User: I want to learn what makes a small designed protein a better binder for bacterial guanylate kinase. Here are the two chains.
Target, guanylate kinase: MLIVVSGPSGVGKGTIVRELIKSEPDCLVKSVSVTTRKPRFNEVDGKDYFFKSIEEFSELIEKDMLIEYACIFDGKLYGTPRKYVEEQISQGKDVILEIDVQGALQIKKKWKDGIFIFILPPTFQELERRLRDRNTEDAEAIHNRLAVANREFEHISEYDYVIVNDEINDSVEFVKSLIIAEHCSIKRKFKDG
Starting binder, 63 residues: SEREERRRRVANIFRQVARQFRRGKLDEEIARAVRDGILRKLGPDDEDMVEELWDEFFGPLFQ

This is the structural model for those sequences.
């Protein structure tokens, strides 16, 4: 099944996902995104990203080969490839997707068999502290990110689960428990085909 | 009904957030931000329902 994880920048989504996959490496895989940005040093096509031209990306959109996509500030595109997700699920794996709220809402329209998890920070002070520790943004940029976090809370009711990331190990165990429970559910509705 | 489903979802969110607040895992400011976000999403027709659920789960916790 597809597991979608959202939450504000700095909430610890990436750390939770990394530790979760590490704990169940035979059963859980992270989705590999498609991007139009150029590979960085040490990045491997098909492992870190599927690196595509703008024209190739546009073709994927036209053929409905992306279950979600977004354009970021500098014109670079990111998307989630339908084929990769379907192939992994057909092998009996669960696919973890770390995305923003807008990407999650796109998937919710196209993918009926997903688990949608929203992660809350324990305090705005902790969220701000983690953003400052990145050392890459000034106070105004951090303030704007906290405002974005507030707007994202509007969409919590569209998710299936809400968890609080205070301690990373507890959050990882929470998500593992959710995945196990969903596999045991008789009431669960699966995507047809 | 769709309204009953919205009520159930809000109640379950507040139940979980209130539980985590009682355990010291999140603060009042985050809890209120969640409530305010739900109010912005659902709009005025559901305001009384959201306030009722908020008072049920959080009223005793902030007194």
């Amino acid at each position: 099944m597809l597991i979608v994880v959202s939450g504000p920048s700095g909430v610890g989504k990436g750390t939770i996902v990394r530790e979760l996959i590490k704990s169940e490496p035979d059963c859980l895989v992270k989705s590999v995104s498609v991007t139009t940005r150029k590979p960085r040093f040490n990045e491997v096509d098909g492992k870190d990203y599927f690196f595509k031209s703008i024209e190739e990306f546009s073709e994927l959109i036209e053929k409905d080969m992306l279950i979600e996509y977004a354009c970021i500030f500098d014109g670079k595109l990111y998307g989630t490839p339908r084929k990769y997700v379907e192939e992994q699920i057909s092998q009996g794996k669960d696919v973890i997707l770390e995305i923003d709220v807008q990407g999650a809402l796109q998937i919710k329209k196209k993918w009926k068999d997903g688990i949608f998890i929203f992660i809350l920070p324990p305090t705005f002070q902790e969220l701000e502290r983690r953003l400052r520790d990145r050392n890459t943004e000034d106070a105004e940029a951090i303030h704007n990110r906290l405002a974005v976090a507030n707007r994202e809370f509007e969409h919590i009711s569209e998710y299936d689960y809400v968890i609080v990331n205070d301690e990373i190990n507890d959050s990882v165990e929470f998500v593992k428990s959710l995945i196990i429970a969903e596999h045991c559910s008789i009431k669960r509705k699966f995507k047809d085909g | 009904s769709e309204r009953e489903e919205r009520r159930r979802r809000v109640a379950n969110i507040f139940r979980q957030v209130a539980r985590q607040f009682r355990r010291g895992k999140l603060d009042e400011e985050i809890a209120r931000a969640v409530r305010d976000g739900i109010l912005r999403k659902l709009g005025p027709d559901d305001e009384d329902m959201v306030e009722e659920l908020w008072d049920e789960f959080f009223g005793p916790l902030f007194q």
Where do they meet?

Model: On the target, the site combines the strand residues Leu120 and Tyr161 to Val164, the loop Pro121 to Thr123, and helix residues including Phe124, Phe153, Glu154, Ile156 and Glu158. It is largely hydrophobic, with acidic side chains along one side. The binder covers it with two helices and the loop between them. Everything here, shapes and effects alike, is computed by a model that predicts structures; nobody has measured binding. Binder residues discussed below are numbered 9 to 41, and target residues 120 and up. A variant becomes the current lead only if its modelled interaction gets stronger.

User: Take Arg9Ile with Glu29Arg. What happens?

Model: Arg9, on helix 1, has a side chain that hydrogen-bonds to the backbone of the target's Ser157 and Tyr159, while Glu29, on helix 2, packs against Phe124. With both mutations, the modelled interaction gets weaker, so the start remains the current lead. Arg29 still covers Phe124, but Ile9 only rests on Ser157. A likely reason is that isoleucine's side chain cannot hydrogen-bond.

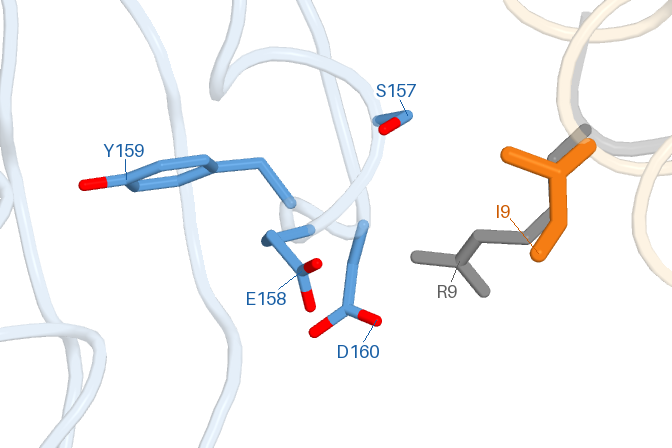
Arg9Ile in close-up, with the old side chain gray, the new one orange, and the target's Ser157, Glu158, Tyr159 and Asp160 in blue. These views use one predicted model apiece and draw its polar contacts as dashes; a bond that most other predictions lack is treated as absent in the text.

User: And Arg9Glu together with Leu26Ile?

Model: The same Arg9 hydrogen bonds are at stake, along with Leu26 in the loop, which packs on the target's Pro122 and Val164. This variant's modelled interaction also gets weaker. Ile26 keeps both contacts, whereas Glu9 hardly reaches Ser157, and Gln16 loses its packing on Val162. Placing a negative charge near the target's acidic Glu158 probably doesn't help.

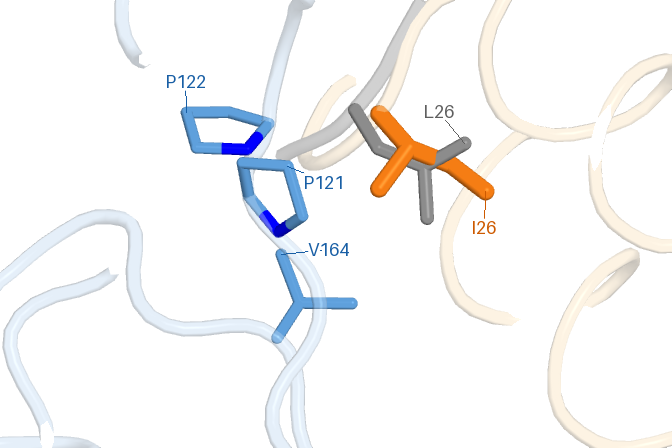
Leu26Ile in close-up, beside the target's Pro121, Pro122 and Val164.

User: What about Gln20Tyr plus Ile30Met?

Model: Gln20, on helix 1, packs on the target's Val164. Ile30, on helix 2, sits against Pro121, Thr123, Phe124 and Phe153. Here the modelled interaction gets stronger, and both mutations enter the current lead. Tyr20 now packs on Ile163 and Val164, and its side chain hydrogen-bonds to Val164's backbone. Met30 keeps all of Ile30's neighbors. Nearby, Gln16 gains a hydrogen bond to Asp160's backbone, although Lys41 loses its salt bridge with Glu158. Tyrosine plausibly suits this spot by being both aromatic and polar, but the pair's gain can't be divided between the two mutations.

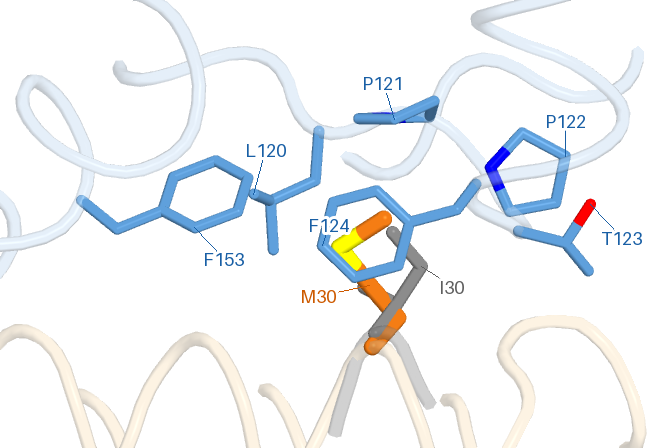
Ile30Met in close-up, among the target's Leu120, Pro121, Pro122, Thr123, Phe124 and Phe153.

User: On that lead, try Ile13Leu with Arg40Met.

Model: Ile13 packs on the target's Ile156 and Val162. Arg40, on helix 2, forms a salt bridge with Glu154 and hydrogen-bonds to Asn150's backbone. The modelled interaction weakens. Leu13 keeps its neighbors and adds Ser157, but Met40 only packs on Glu154, and Gln16 loses its hydrogen bonds. Losing a positive charge opposite Glu154 is a plausible cost.

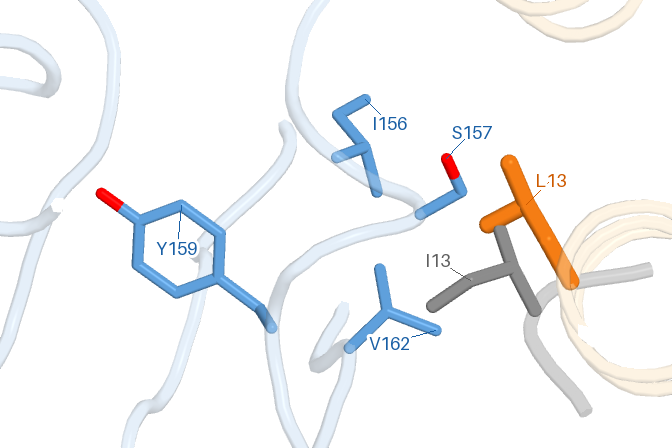
Ile13Leu in close-up, near the target's Ile156, Ser157, Tyr159 and Val162.

User: How about two tyrosines, Asn12Tyr and Lys41Tyr?

Model: In the current lead, Asn12's side chain hydrogen-bonds to the backbone of the target's Asp160, and Lys41 packs on Glu154 and His155. Together these mutations make the modelled interaction weaker. Tyr41 actually gains contacts, including a hydrogen bond to Glu158. Tyr12, however, only grazes Asp160 and Tyr161, and Gln16 again loses its hydrogen bonds. The bulk of Tyr12 may be part of the trouble.

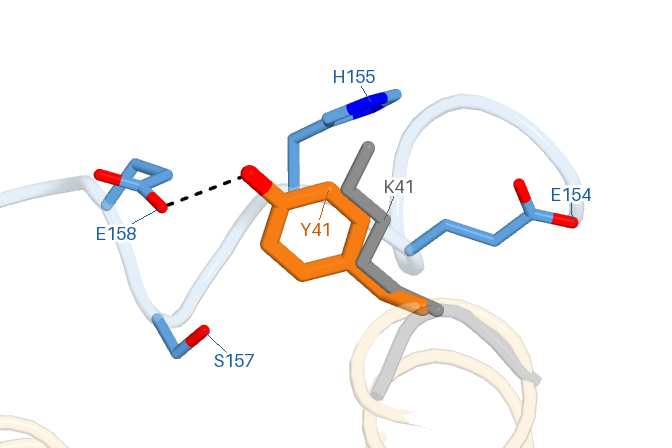
Lys41Tyr in close-up, facing the target's Glu154, His155, Ser157 and Glu158.

User: Next, Val17Met and Arg40His.

Model: Val17 makes only slight contact with the target's Leu120 and Val162; Arg40 holds Glu154 and Asn150's backbone. The prediction is a weaker interaction. Met17 packs more firmly on Leu120, and His40 still hydrogen-bonds to Glu154 but no longer to Asn150. Histidine is smaller than arginine and less reliably charged, which may explain part of the loss.

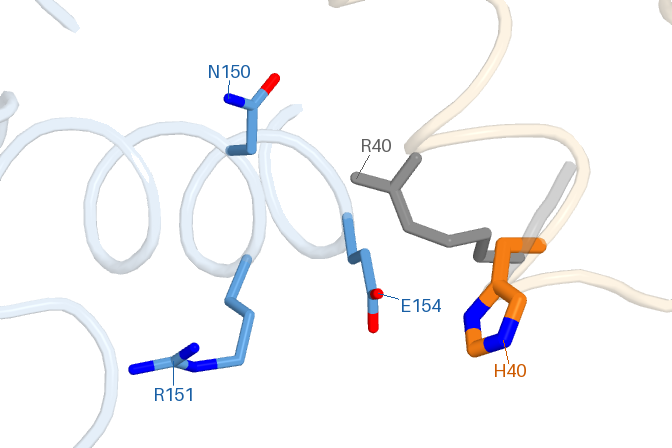
Arg40His in close-up, with the target's Asn150, Arg151 and Glu154.

User: Does Tyr20Ile with Leu26Phe change anything?

Model: Tyr20 packs on the target's Ile163 and Val164 and hydrogen-bonds to Val164's backbone, while Leu26 now packs on Val164 alone. The modelled interaction gets weaker with this pair. Phe26 touches more, adding Leu120 and Pro122, but Ile20 keeps only Val164. The missing hydrogen bond is a likely contributor, since isoleucine has no polar group to offer.

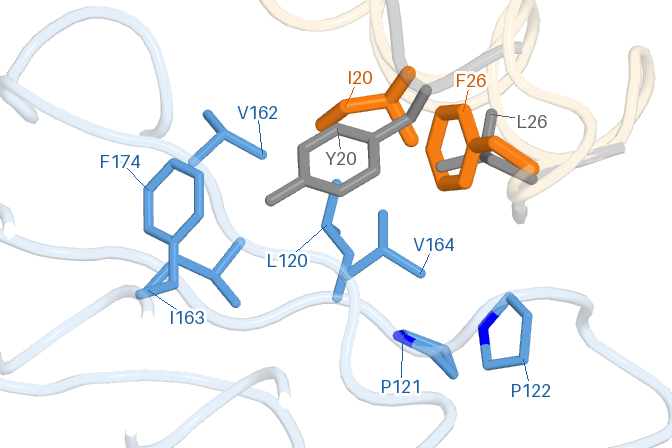
Tyr20Ile and Leu26Phe in close-up, around the target's Leu120, Pro121, Pro122, Val162, Ile163, Val164 and Phe174.

User: Let me put a ring on helix 1: Gln16Phe, with Arg40His again.

Model: Gln16's side chain hydrogen-bonds to the backbone of the target's Asp160 and Val162 and packs on Tyr161. Arg40 has its usual salt bridge and hydrogen bond. The modelled interaction becomes much weaker. Phe16 packs on Val162, Ile163 and Val164, yet Ile13, Tyr20 and Leu26 each lose a contact, and His40 again misses Asn150. Phenylalanine can't satisfy the polar backbone that Gln16 served, a probable part of the cost.

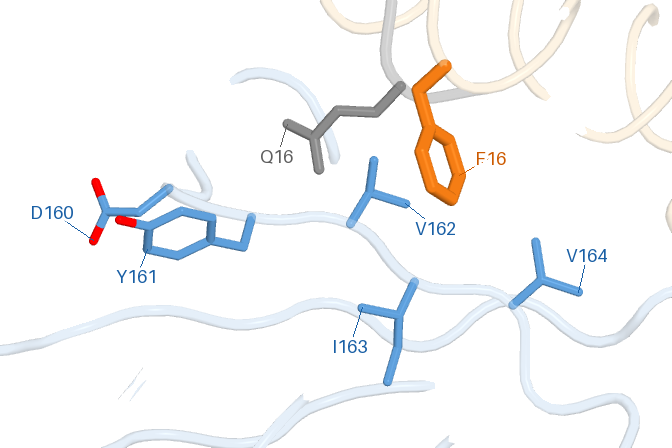
Gln16Phe in close-up, over the target's Asp160, Tyr161, Val162, Ile163 and Val164.

User: Then Ala33Trp and Lys41Glu?

Model: Ala33, on helix 2, packs on the target's Phe124 and Phe153; Lys41 lies on Glu154 and His155. This time the modelled interaction stays about the same, so the current lead is kept. Trp33 spreads onto Leu127, Ala149 and Asn150 as well. Glu41 gains a hydrogen bond to Ser157 but sits near the like-charged Glu158. One effect may offset the other, though the pair can't show that.

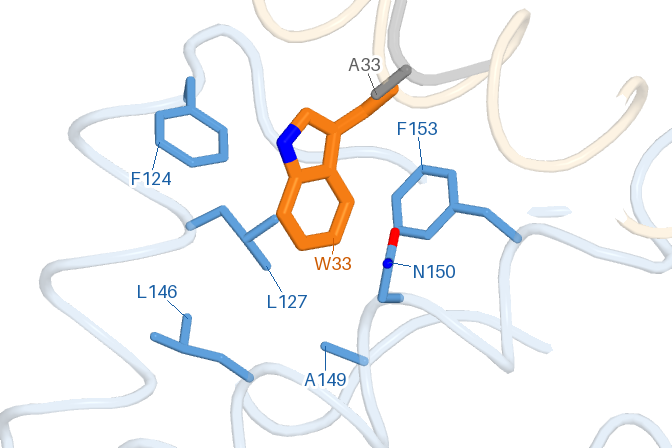
Ala33Trp in close-up, against the target's Phe124, Leu127, Leu146, Ala149, Asn150 and Phe153.

User: What do Asn12Thr and Ile38Leu do?

Model: Asn12 gives its hydrogen bond to Asp160's backbone, and Ile38, on helix 2, packs on the target's Ile156 and Ser157. Making both mutations weakens the modelled interaction. Thr12 has no lasting contact with the target, and Leu38 merely brushes Ser157. Threonine's shorter side chain probably falls short of Asp160, but the loss at Ile38 could matter as well.

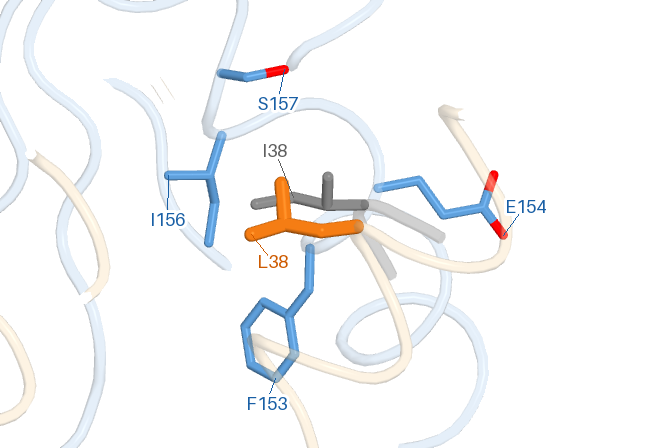
Ile38Leu in close-up, by the target's Phe153, Glu154, Ile156 and Ser157.

User: Turning to the loop, consider Leu26Tyr with Asp27Arg.

Model: Leu26 packs on the target's Val164. Asp27 packs on Thr123, and its backbone pairs with that of Pro122. The modelled interaction gets much weaker, and the model can't settle on how this variant docks. Its new contacts therefore can't be read, and the cause stays open.

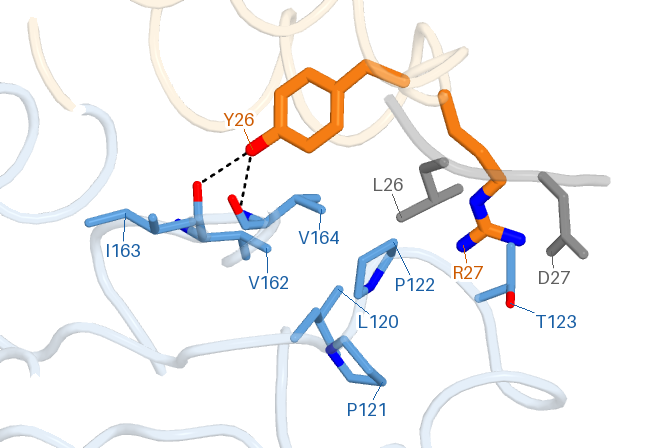
Leu26Tyr and Asp27Arg in close-up, near the target's Leu120, Pro121, Pro122, Thr123, Val162, Ile163 and Val164.

User: Suppose Met30 goes back to isoleucine, Met30Ile, alongside Ile38Thr.

Model: Met30 touches the target's Pro121, Thr123, Phe124 and Phe153, and Ile38 covers Ile156 and Ser157. The result is a much weaker modelled interaction, again without a dependable placement. Threonine is smaller and more polar than isoleucine, so it probably suits the hydrophobic Ile156 less well. How much each mutation costs is unknown.

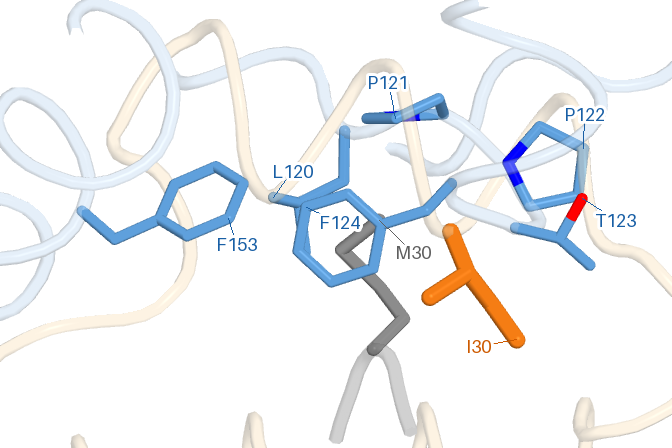
Met30Ile laid onto the earlier design's pose, with the target's Leu120, Pro121, Pro122, Thr123, Phe124 and Phe153.

User: And a bigger side chain there, Met30Phe, with Ile13Leu?

Model: Met30 has those same four neighbors, and Ile13 packs on the target's Ile156 and Val162. The modelled interaction gets much weaker. Phe30 keeps every contact and adds Leu120, so its own contacts don't explain the drop. Elsewhere, Leu13 loses Val162, Val34 loses Leu120, and Gln16 loses its hydrogen bond to Asp160. Phenylalanine's rigid bulk may disturb the fit around it.

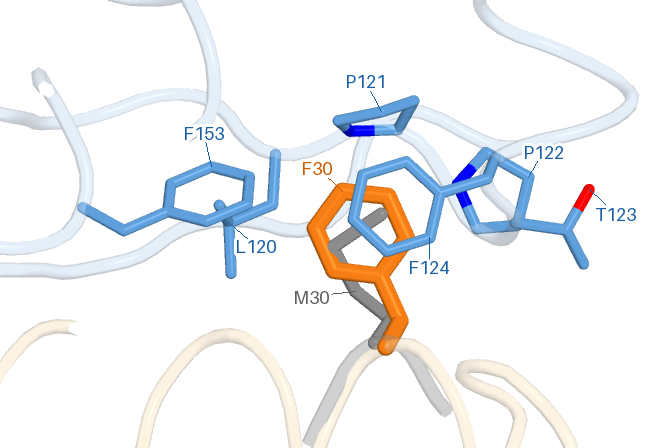
Met30Phe in close-up, among the target's Leu120, Pro121, Pro122, Thr123, Phe124 and Phe153.

User: Now Arg9Leu plus Gln16Trp.

Model: In the current lead, Arg9 packs on the target's Ser157 and forms a salt bridge with Glu158, while Gln16 hydrogen-bonds to the backbone of Asp160 and Val162. Replacing both makes the modelled interaction much weaker. Leu9 scarcely meets Ser157, and Trp16 packs on Phe174 instead. Both replacements give up polar or charged contacts, which likely contributes.

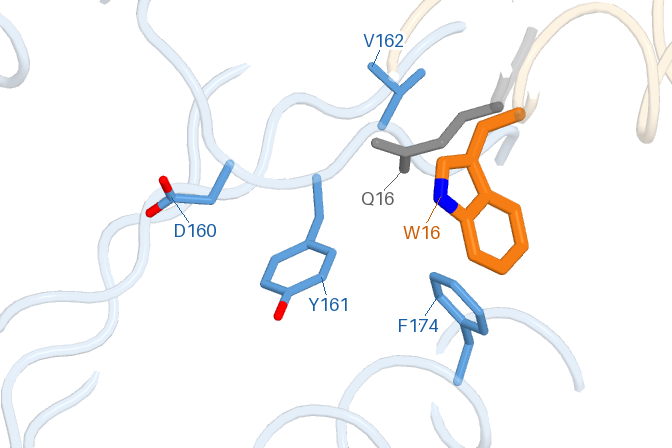
Gln16Trp in close-up, with the target's Asp160, Tyr161, Val162 and Phe174.

User: Is Arg9Gln with Asp27Trp any different?

Model: Arg9 has its salt bridge with Glu158, and Asp27 has its backbone pairing with Pro122 and its packing on Thr123. Much weaker is the prediction here too, and the variant's position on the target is too uncertain to read contacts from. Glutamine is uncharged, so it can't replace the salt bridge, but that need not be the main cause.

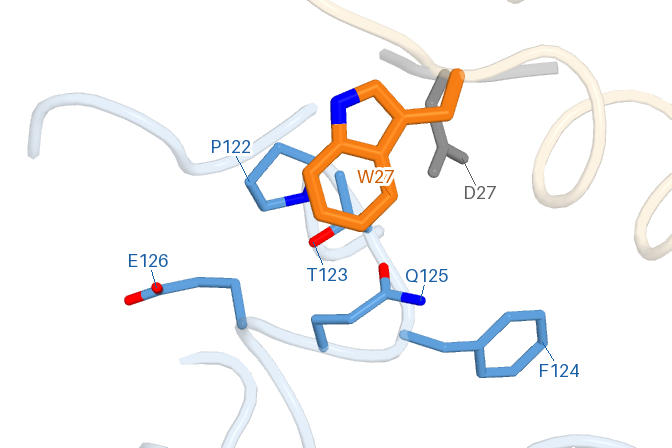
Asp27Trp laid onto the earlier design's pose, near the target's Pro122, Thr123, Phe124, Gln125 and Glu126.

User: Try two aliphatic side chains, Tyr20Leu and Met30Val.

Model: Tyr20 packs on the target's Ile163 and Val164 and hydrogen-bonds to Val164's backbone; Met30 spans Pro121, Thr123, Phe124 and Phe153. The modelled interaction drops sharply. Leu20 keeps only Val164, and Val30 only Thr123 and Phe124. Valine is probably too small to cover what methionine does, and leucine can't replace tyrosine's hydrogen bond.

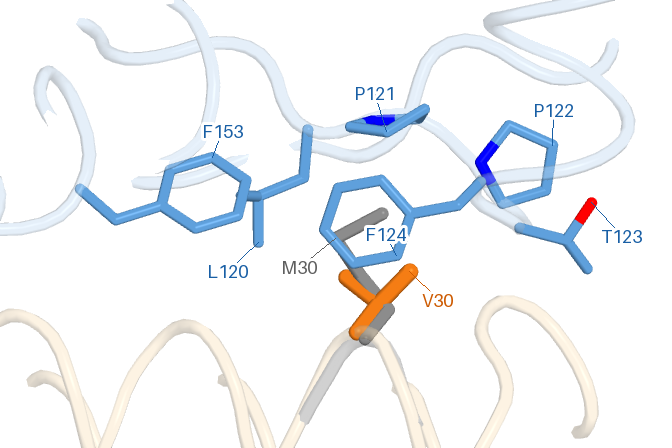
Met30Val in close-up, facing the target's Leu120, Pro121, Pro122, Thr123, Phe124 and Phe153.

User: What about Val34Ile and Lys41Ala?

Model: Val34, on helix 2, packs on the target's Leu120 and Ile156, and Lys41 on Glu154 and His155. The modelled interaction gets stronger, and both mutations join the current lead. Ile34 keeps its neighbors and adds Phe153, while Ala41 still touches Glu154. The extra hydrophobic bulk at 34 is a reasonable explanation, though Lys41Ala may share the credit.

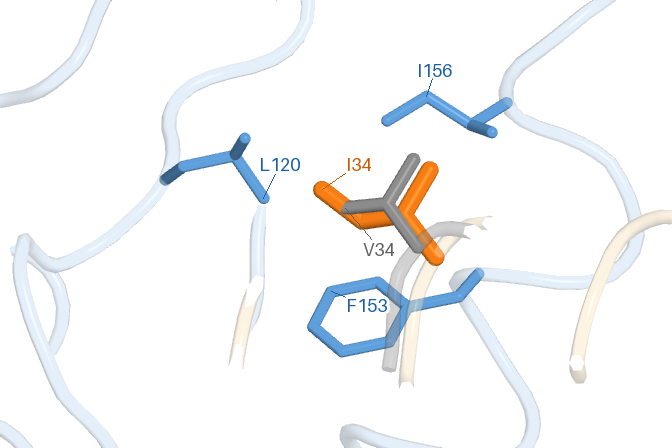
Val34Ile in close-up, between the target's Leu120, Phe153 and Ile156.

User: So which design comes out on top?

Model: The current lead is the best overall, carrying Gln20Tyr, Ile30Met, Val34Ile and Lys41Ala. Its modelled interaction is much stronger than the start's.
Best design: SEREERRRRVANIFRQVARYFRRGKLDEEMARAIRDGILRALGPDDEDMVEELWDEFFGPLFQ

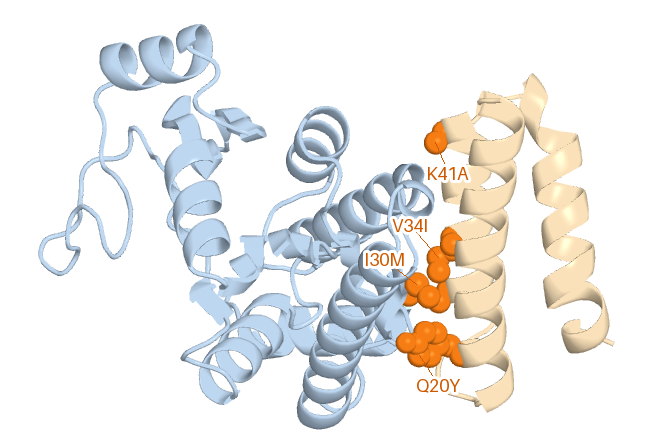
The whole complex, with the target pale blue, the binder pale orange, and the side chains that differ from the start shown as orange spheres.

User: What, then, does this target want from a binder?

Model: The predictions favor a hydrophobic core with polar side chains placed precisely around it. Since every variant pairs two mutations, each lesson is a lean rather than a proof.

In the core, position 30 favors methionine, flexible and long enough to span Pro121, Thr123, Phe124 and Phe153; isoleucine, valine and phenylalanine all appear in weaker designs. Position 34 favors isoleucine against Leu120, Phe153 and Ile156. Isoleucine at 13 and 38 and leucine at 26 also look worth keeping, as even similar hydrophobic replacements come with losses.

Along the strand, position 20 favors tyrosine, which can both pack and hydrogen-bond. Gln16 and Asn12 serve the exposed backbone around Asp160, so avoid trading them for side chains that can't keep those hydrogen bonds, even where a large ring finds new contacts.

Near the acidic residues, arginine is favored at 9 and 40, close to Glu158 and Glu154. Positive charge isn't needed everywhere, though: position 41 accepts alanine in the best design. Position 33 may tolerate tryptophan, with no predicted gain.

In the loop, leave Asp27 alone. Both variants that change it fare much worse, although its partner mutations may share the blame.